Client: The target is Ribonuclease PH: MRPSGRELNEMRPVSIETGFTKHAEGSALIKIGDTHVLCTATIEDRVPPFIKGSGLGWVTAEYGMLPRATNTRMRRESTAGKQGGRTVEIQRLIGRSLRAGVDRVALGERQITVDCDVLQADGGTRCASITGGWVALRLAVNKLMKAGDVISDPLVDPVAAISCGIYAGQPVMDLDYPEDSEAGVDGNFIMTGSKQLIEVQMSAEGATFSRDQMNQLMDLAEKGVGELVAAQKAATA

The starting minibinder is: MTEKEKVAANKEEIKEAILEHFVKSYFAQSKEPYDEVEEEIKGLLITKEKVELEGGKYKYTITIRMADPEDKFQ

This is the structural model for those sequences.
Amino acid sequence: MRPSGRELNEMRPVSIETGFTKHAEGSALIKIGDTHVLCTATIEDRVPPFIKGSGLGWVTAEYGMLPRATNTRMRRESTAGKQGGRTVEIQRLIGRSLRAGVDRVALGERQITVDCDVLQADGGTRCASITGGWVALRLAVNKLMKAGDVISDPLVDPVAAISCGIYAGQPVMDLDYPEDSEAGVDGNFIMTGSKQLIEVQMSAEGATFSRDQMNQLMDLAEKGVGELVAAQKAATA
Amino acid sequence: MTEKEKVAANKEEIKEAILEHFVKSYFAQSKEPYDEVEEEIKGLLITKEKVELEGGKYKYTITIRMADPEDKFQ
Repeated sequence: MRPSGRELNEMRPVSIETGFTKHAEGSALIKIGDTHVLCTATIEDRVPPFIKGSGLGWVTAEYGMLPRATNTRMRRESTAGKQGGRTVEIQRLIGRSLRAGVDRVALGERQITVDCDVLQADGGTRCASITGGWVALRLAVNKLMKAGDVISDPLVDPVAAISCGIYAGQPVMDLDYPEDSEAGVDGNFIMTGSKQLIEVQMSAEGATFSRDQMNQLMDLAEKGVGELVAAQKAATA
Repeated sequence: MTEKEKVAANKEEIKEAILEHFVKSYFAQSKEPYDEVEEEIKGLLITKEKVELEGGKYKYTITIRMADPEDKFQ
């Protein structure tokens, strides 16, 4: 039995509140169970130097956690003067995941920065950041289209992410923190709304898994992403 | 081929690469503290990492994805 009492194929409750902040062109507070991430999308009319003059747009991400997002307080990285390696890894993951769903020609020579701030962590913060980040991005792009700054929709397909793993010998969907800390096999699956696979990260600790288990994890991920995309569409309708 | 068709073709290749990596790595019991190896298989970027844990155990991570423009700027 899962610690949360969920069925093997059951998501934590999902809610996405849009327009959560005033200033950003798009904002969304995503809650997946007790994991809460605030996502904002900011539009700038310039791109990084390595893209300048190409006619292509850019989408990037930044990621951080409030000091008390976790069970014990963590020091702010801004106070410590540097980002940790895990923070950099996660923000690069969010950035490339969102870029995979963007037609950068249609976006035009501009940049959108998606900031993902974890308010409360209970497992799956990077996946919640991608899923909520897409909503913030969708809202910002909608403003560009409404203003006539972008003619054709640059967002090709929604992008969502979910973790699935082997917990106590069972393939389970949407790992929370207690499960993630105990799972022998853990996978993060980033997919499009049309069920196309963008990225898979699989980790294992002295364990193997079968082809059947891999197929089960993929099936769970597809089901979970389908539910997350439905929530994204409902939030941005 | 459209992006949609390319990603769909990648699912089975990703599954096979993951299975081969974890089975092979587990039985091989690599002694290096971690291996960050990039390779391209059928248009996929595969990154493998091995991290030593307490008690002589290892955590293996494989990442399989398409290349991204940010990859050349680390």

Consultant: All structures and binding outcomes here are computer predictions, not measurements.

Client: What does Y60M/R65Y do to the starting design?

Consultant: Predicted affinity decreases. Binder M60 keeps the backbone hydrogen bonding to target A204. Y65 still lies against target R96 and E199, but cannot form the arginine's salt bridge with E199. That loss may matter, though the pair doesn't isolate it.

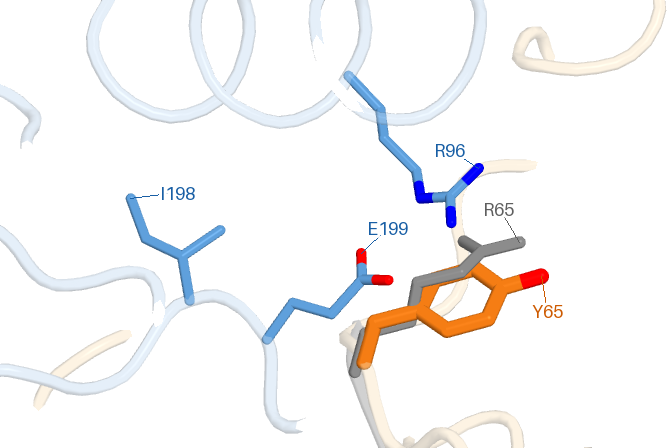
R65Y beside target R96, I198 and E199, with the old side chain gray, the new one orange and target residues blue. The close-ups each come from a single predicted structure, whose polar contacts are dashed; some don't hold up in repeat predictions, and the text doesn't count them.

Client: What about T61S?

Consultant: It is predicted to be beneficial, and this mutant becomes the template. On the binder's second strand, threonine hydrogen-bonds to target S203, whereas serine only grazes M202 and S203. The contacts don't explain the gain.

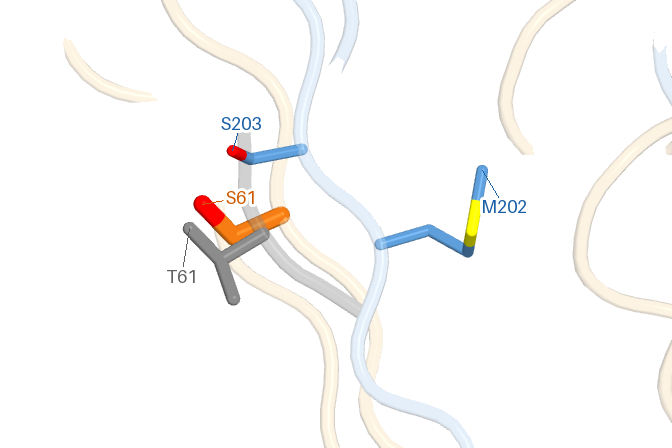
T61S with target M202 and S203.

Client: And I64S/D68E/E70W?

Consultant: The predicted effect is negative. Binder S64 keeps its backbone pairing with target V200, and E68 keeps the salt bridge to target R99. In the binder's last helix, W70 reaches target F50, W58 and R104 but gives up glutamate's salt bridges to R92 and R99. Aromatic contact may be a poor substitute for charge among these arginines.

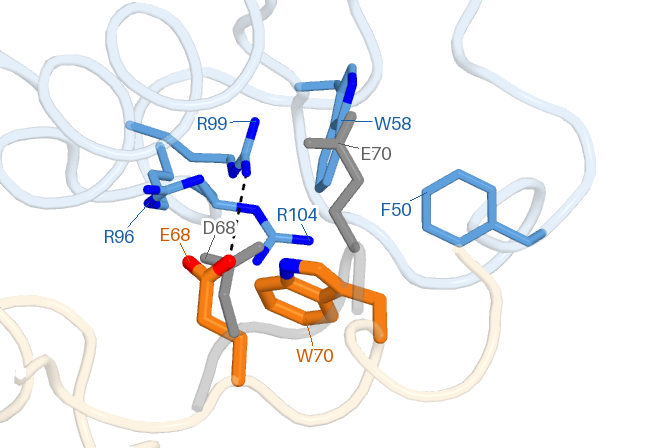
E70W and D68E near target F50, W58, R96, R99 and R104, with the old binder overlaid on the new pose.

Client: How does Y60M fare alone?

Consultant: It is predicted to be neutral, so the template stays. Either residue pairs with target A204 through the backbone, which needs no particular side chain. This points toward R65Y as the liability in the earlier pair, although the template now differs.

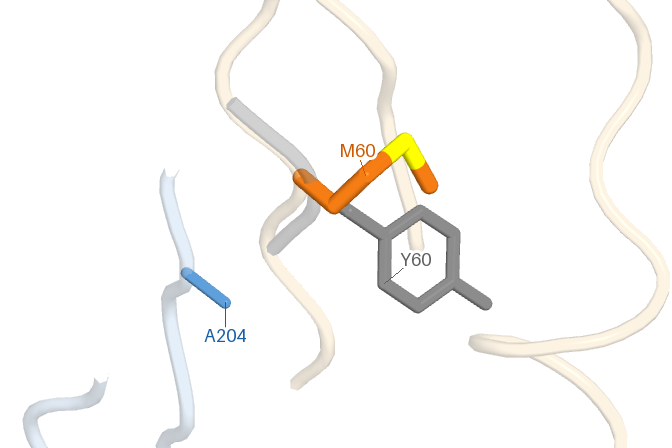
Y60M with target A204.

Client: What happens with F22I/K57Y/K59Y?

Consultant: Predicted affinity decreases sharply. In the first helix, I22 trades phenylalanine's contact with target M202 for M214, keeping F209. On the strand, Y57 loses lysine's contact with target G206, while Y59 touches S203 and E205. Binder Y58 also loses its backbone pairing with G206, so the strand's end may be fraying.

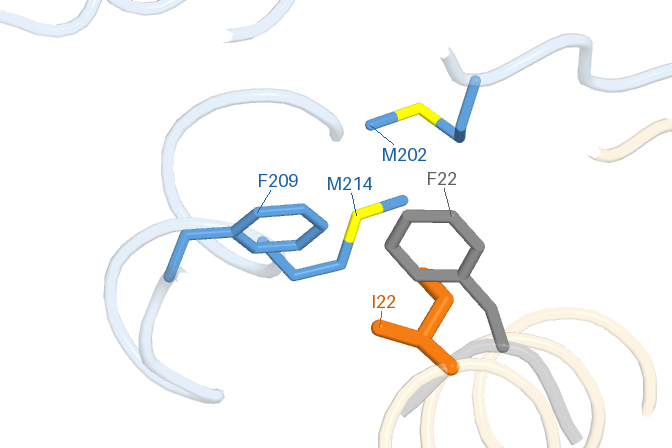
F22I among target M202, F209 and M214.

Client: What is the prediction for A17S/E40K?

Consultant: The pair is predicted to be deleterious. Neither position, in the first and second helices respectively, touches the target consistently before or after. The binder repositions and its I14 leaves target L197, suggesting an indirect effect.

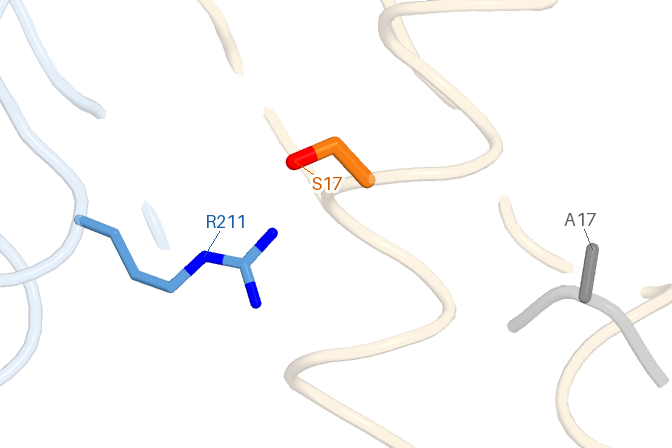
A17S near target R211, with the old binder overlaid on the new pose.

Client: And A8R/I62R/F73H?

Consultant: Predicted affinity decreases. Binder position 8 goes from brushing target Q196 to brushing V156, R62 keeps the backbone pairing with target M202, and H73 still meets target F50. A charge at 62 may suit its hydrophobic surroundings poorly, but no mutation can be singled out.

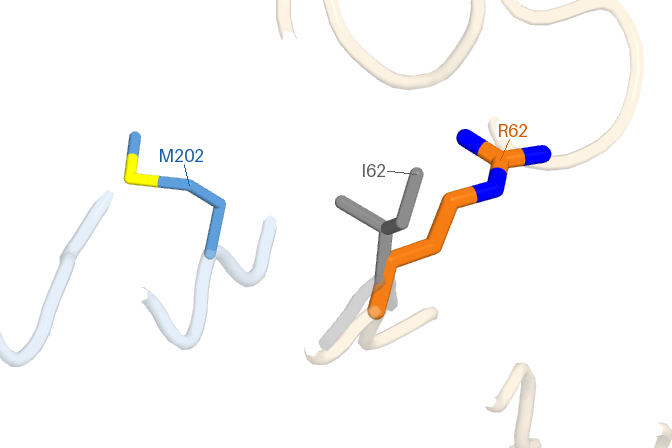
I62R with target M202.

Client: What does R65E do?

Consultant: It is predicted to be strongly damaging. Glutamate turns the like-charge pairing with target R96 into a salt bridge, but now sits beside the negative target E199. The binder moves, and its D68 loses contact with R96. Together with the tyrosine mutant, this suggests that positive charge near E199 counts for more than complementing R96.

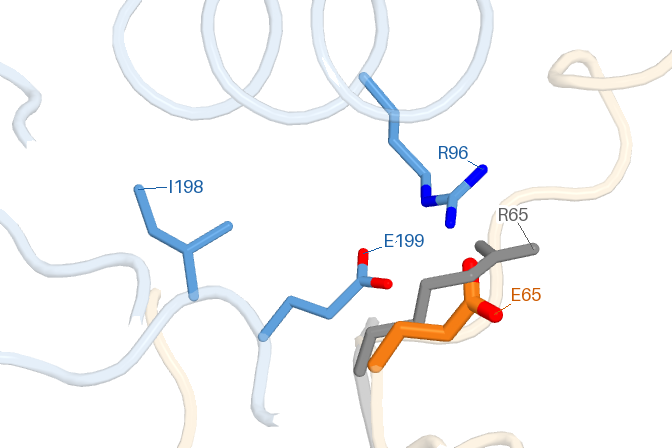
R65E beside target R96, I198 and E199.

Client: How about I18R/Y26F/E70F?

Consultant: The predicted effect is negative. The binder settles differently, with R18 losing isoleucine's contact with target V200 and F26 moving from target T208 to F209. F70 meets target F50, I51, W58 and R104 but, like tryptophan, forfeits the salt bridges to R92 and R99. Lost hydrophobic contact and lost charge pairing could both contribute.

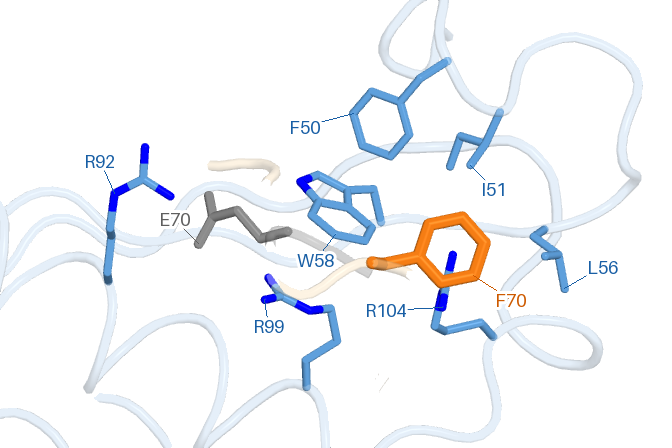
E70F among target F50, I51, L56, W58, R92, R99 and R104.

Client: And Y58L/M66I?

Consultant: They are predicted to be tolerated, with no clear gain, so the template is unchanged. Binder L58 preserves the backbone pairing with target G206. Position 66 exchanges a contact with target A100 for contact and backbone pairing with I198. Both ends of the strand seem to allow some hydrophobic variation.

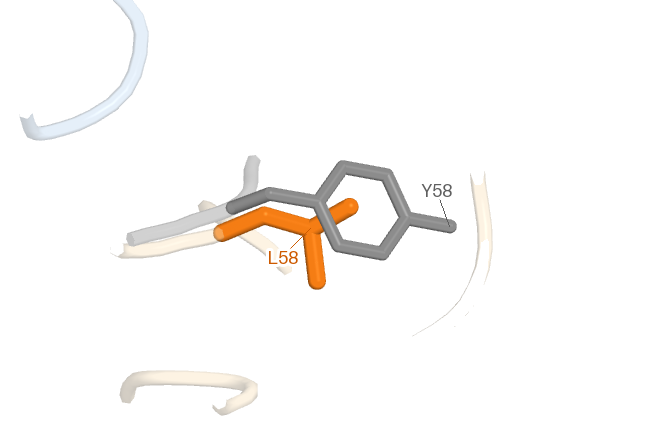
Y58L, with no target residue close enough to show.

Client: What comes of F22L/K59R/S61D?

Consultant: Predicted affinity decreases. Binder L22 loses the ring's contacts with target M202 and F209. R59 touches target S203 as well as E205, and D61 hydrogen-bonds to S203. These polar additions apparently don't compensate for the aromatic contact, and threonine's bond to S203 brings no advantage either.

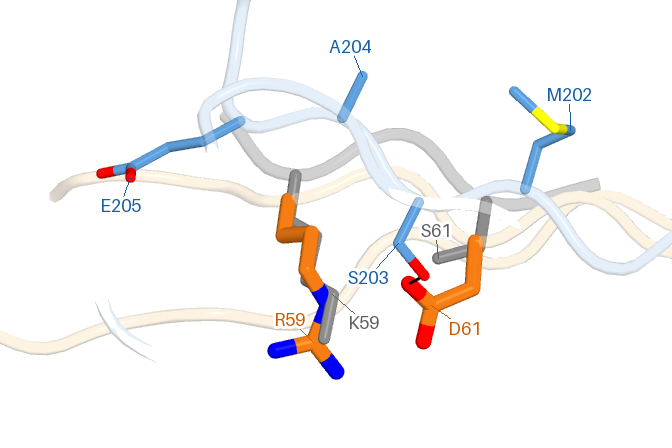
K59R and S61D along target M202, S203, A204 and E205.

Client: What about A17S/E54K/Y60M?

Consultant: This combination is predicted to be advantageous and becomes the template. Binder S17 and K54, like their predecessors, make no lasting target contact, and M60 keeps its pairing with target A204. The first helix changes partners: K15 gains target Q196, L19 gains M218 and F22 gains V200, while I14 leaves L197. Y60M alone is predicted to be neutral, so the gain probably involves one or both of the others.

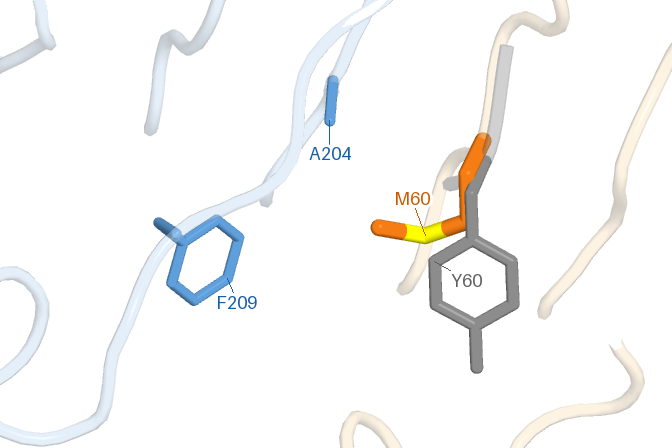
Y60M with target A204 and F209.

Client: What does F22A do to this template?

Consultant: It is predicted to be deleterious. The phenylalanine touches target V200, M202, F209 and M214, while alanine only skims M214. This single mutation supports what the isoleucine and leucine mutants suggest, that the hydrophobic patch favors a large aromatic side chain.

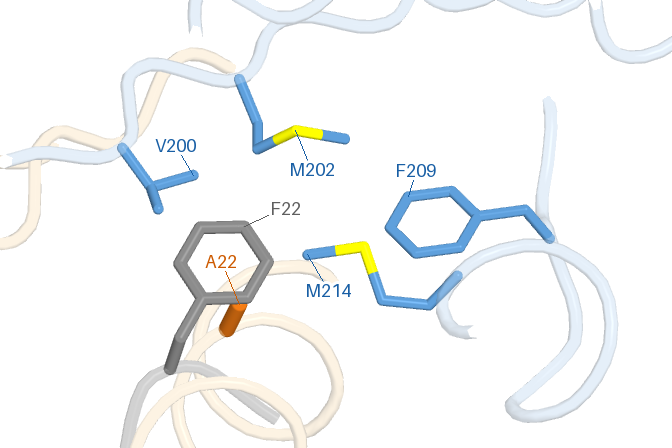
F22A facing target V200, M202, F209 and M214.

Client: And K15L?

Consultant: The predicted effect is negative. Lysine rests against target Q196, whereas leucine meets M214 in a repositioned binder. Binder I18, L19 and F22 lose target L197, M218 and V200 respectively, so one new hydrophobic contact seems to come at the expense of others.

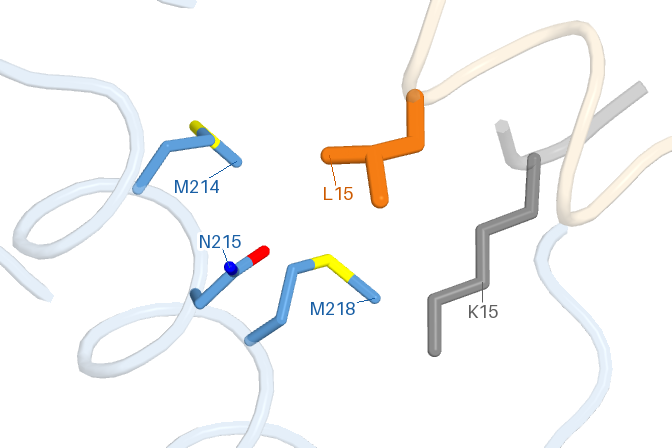
K15L near target M214, N215 and M218, with the old binder overlaid on the new pose.

Client: How does I18P fare?

Consultant: Predicted affinity decreases. Proline loses isoleucine's contact with target L197, and the binder is displaced. Lacking a backbone NH, proline may also distort the first helix. Like arginine, it leaves position 18 without a stable target contact.

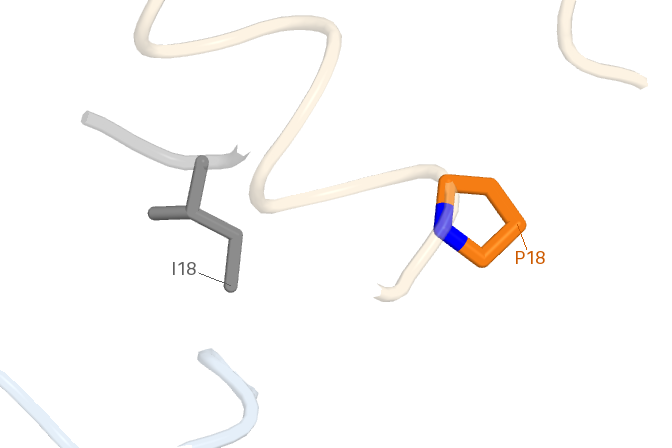
I18P, with the old binder overlaid on the new pose and no target residue close enough to show.

Client: What about K15M?

Consultant: It is predicted to be damaging. Methionine leaves target Q196 for M218, the binder moves, and I18, L19 and F22 lose the same contacts as with leucine. A greasy side chain here may draw the helix into a less favorable placement.

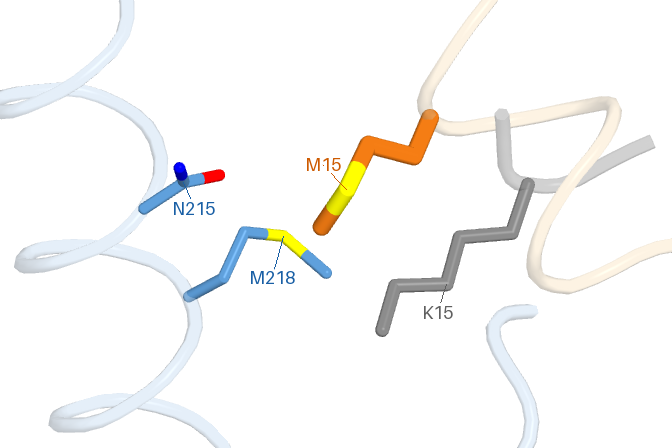
K15M near target N215 and M218, with the old binder overlaid on the new pose.

Client: And K15M/I62V/I64V?

Consultant: The predicted effect is negative. Binder M15 goes from target Q196 to M214 and N215, with the same losses along the helix. Both valines maintain the backbone pairing with target M202 and V200. Since K15M alone lowers predicted affinity, their own effect is unclear.

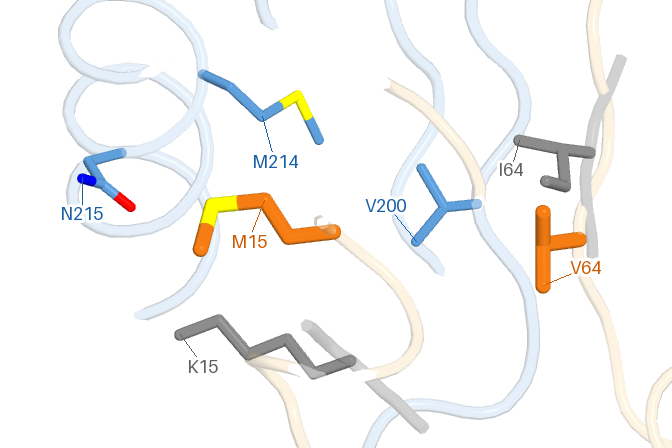
K15M and I64V near target V200, M214 and N215, with the old binder overlaid on the new pose.

Client: What does E40K/G43K do?

Consultant: Predicted affinity increases greatly, making this the template. Neither second-helix position holds a target contact before or after, yet the binder adopts a new placement. Its N10 now touches target T208 and hydrogen-bonds to the backbone of F209, which I14 also contacts, while K15, I18 and L19 leave Q196, L197 and M218. Added positive charge, or replacing a helix-weakening glycine, may favor this arrangement. E40K also appears in an earlier pair with lower predicted affinity, so G43K or the context probably matters.

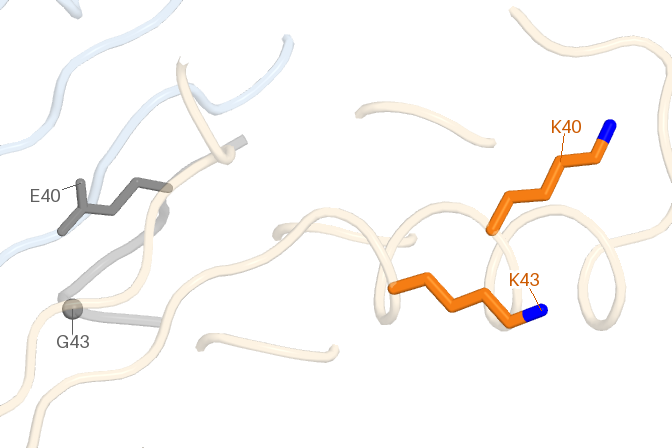
E40K and G43K, with the old binder overlaid on the new pose and no target residue close enough to show.

Client: Which design is best overall?

Consultant: That last mutant, carrying A17S/E40K/G43K/E54K/Y60M/T61S. Its modelled interface is confident, and its predicted affinity is far above the start's.

Its sequence is: MTEKEKVAANKEEIKESILEHFVKSYFAQSKEPYDEVEEKIKKLLITKEKVELKGGKYKMSITIRMADPEDKFQ

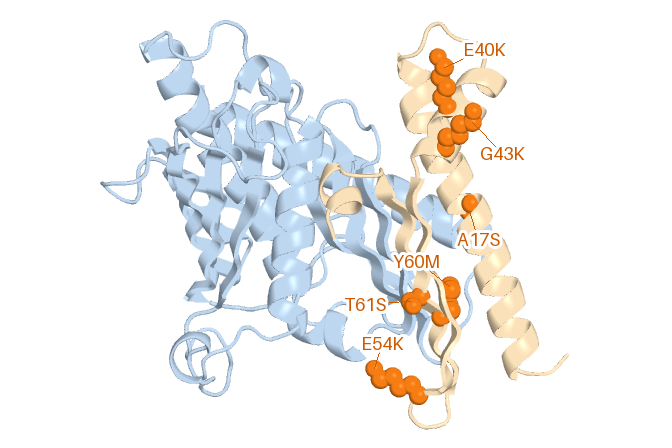
The final complex, with the target pale blue, the binder pale orange and the side chains that differ from the start as orange spheres.

Client: What does this target want from a binder?

Consultant: The predictions favor a strand whose positions 58, 60, 62, 64 and 66 pair through the backbone with target G206, A204, M202, V200 and I198. Hydrophobic side chains suit these positions, with some latitude, and serine is preferred to threonine at 61.

They also favor a helix covering the neighboring hydrophobic surface. In the final model, binder I14 and I18 cover target V200, M202, F209 and M214 between them, and F22 lies along L197 to V200. At the edges, binder N10, S25 and Y26 hydrogen-bond to the target backbone, H21 bonds to target N215, and E20 pairs with target R211. Beyond the strand, acidic D68 and E70 complement target R99, while binder P69 and F73 meet target W58 and F50. Lysines at 40, 43 and 54 accompany the predicted gains without contacting the target.

The predictions disfavor shrinking binder F22, proline at 18, leucine or methionine at 15, and especially glutamate in place of R65. On weaker evidence from combined mutations, they also argue against aromatics at 65 or 70, arginine at 18 or 62, and serine at 64.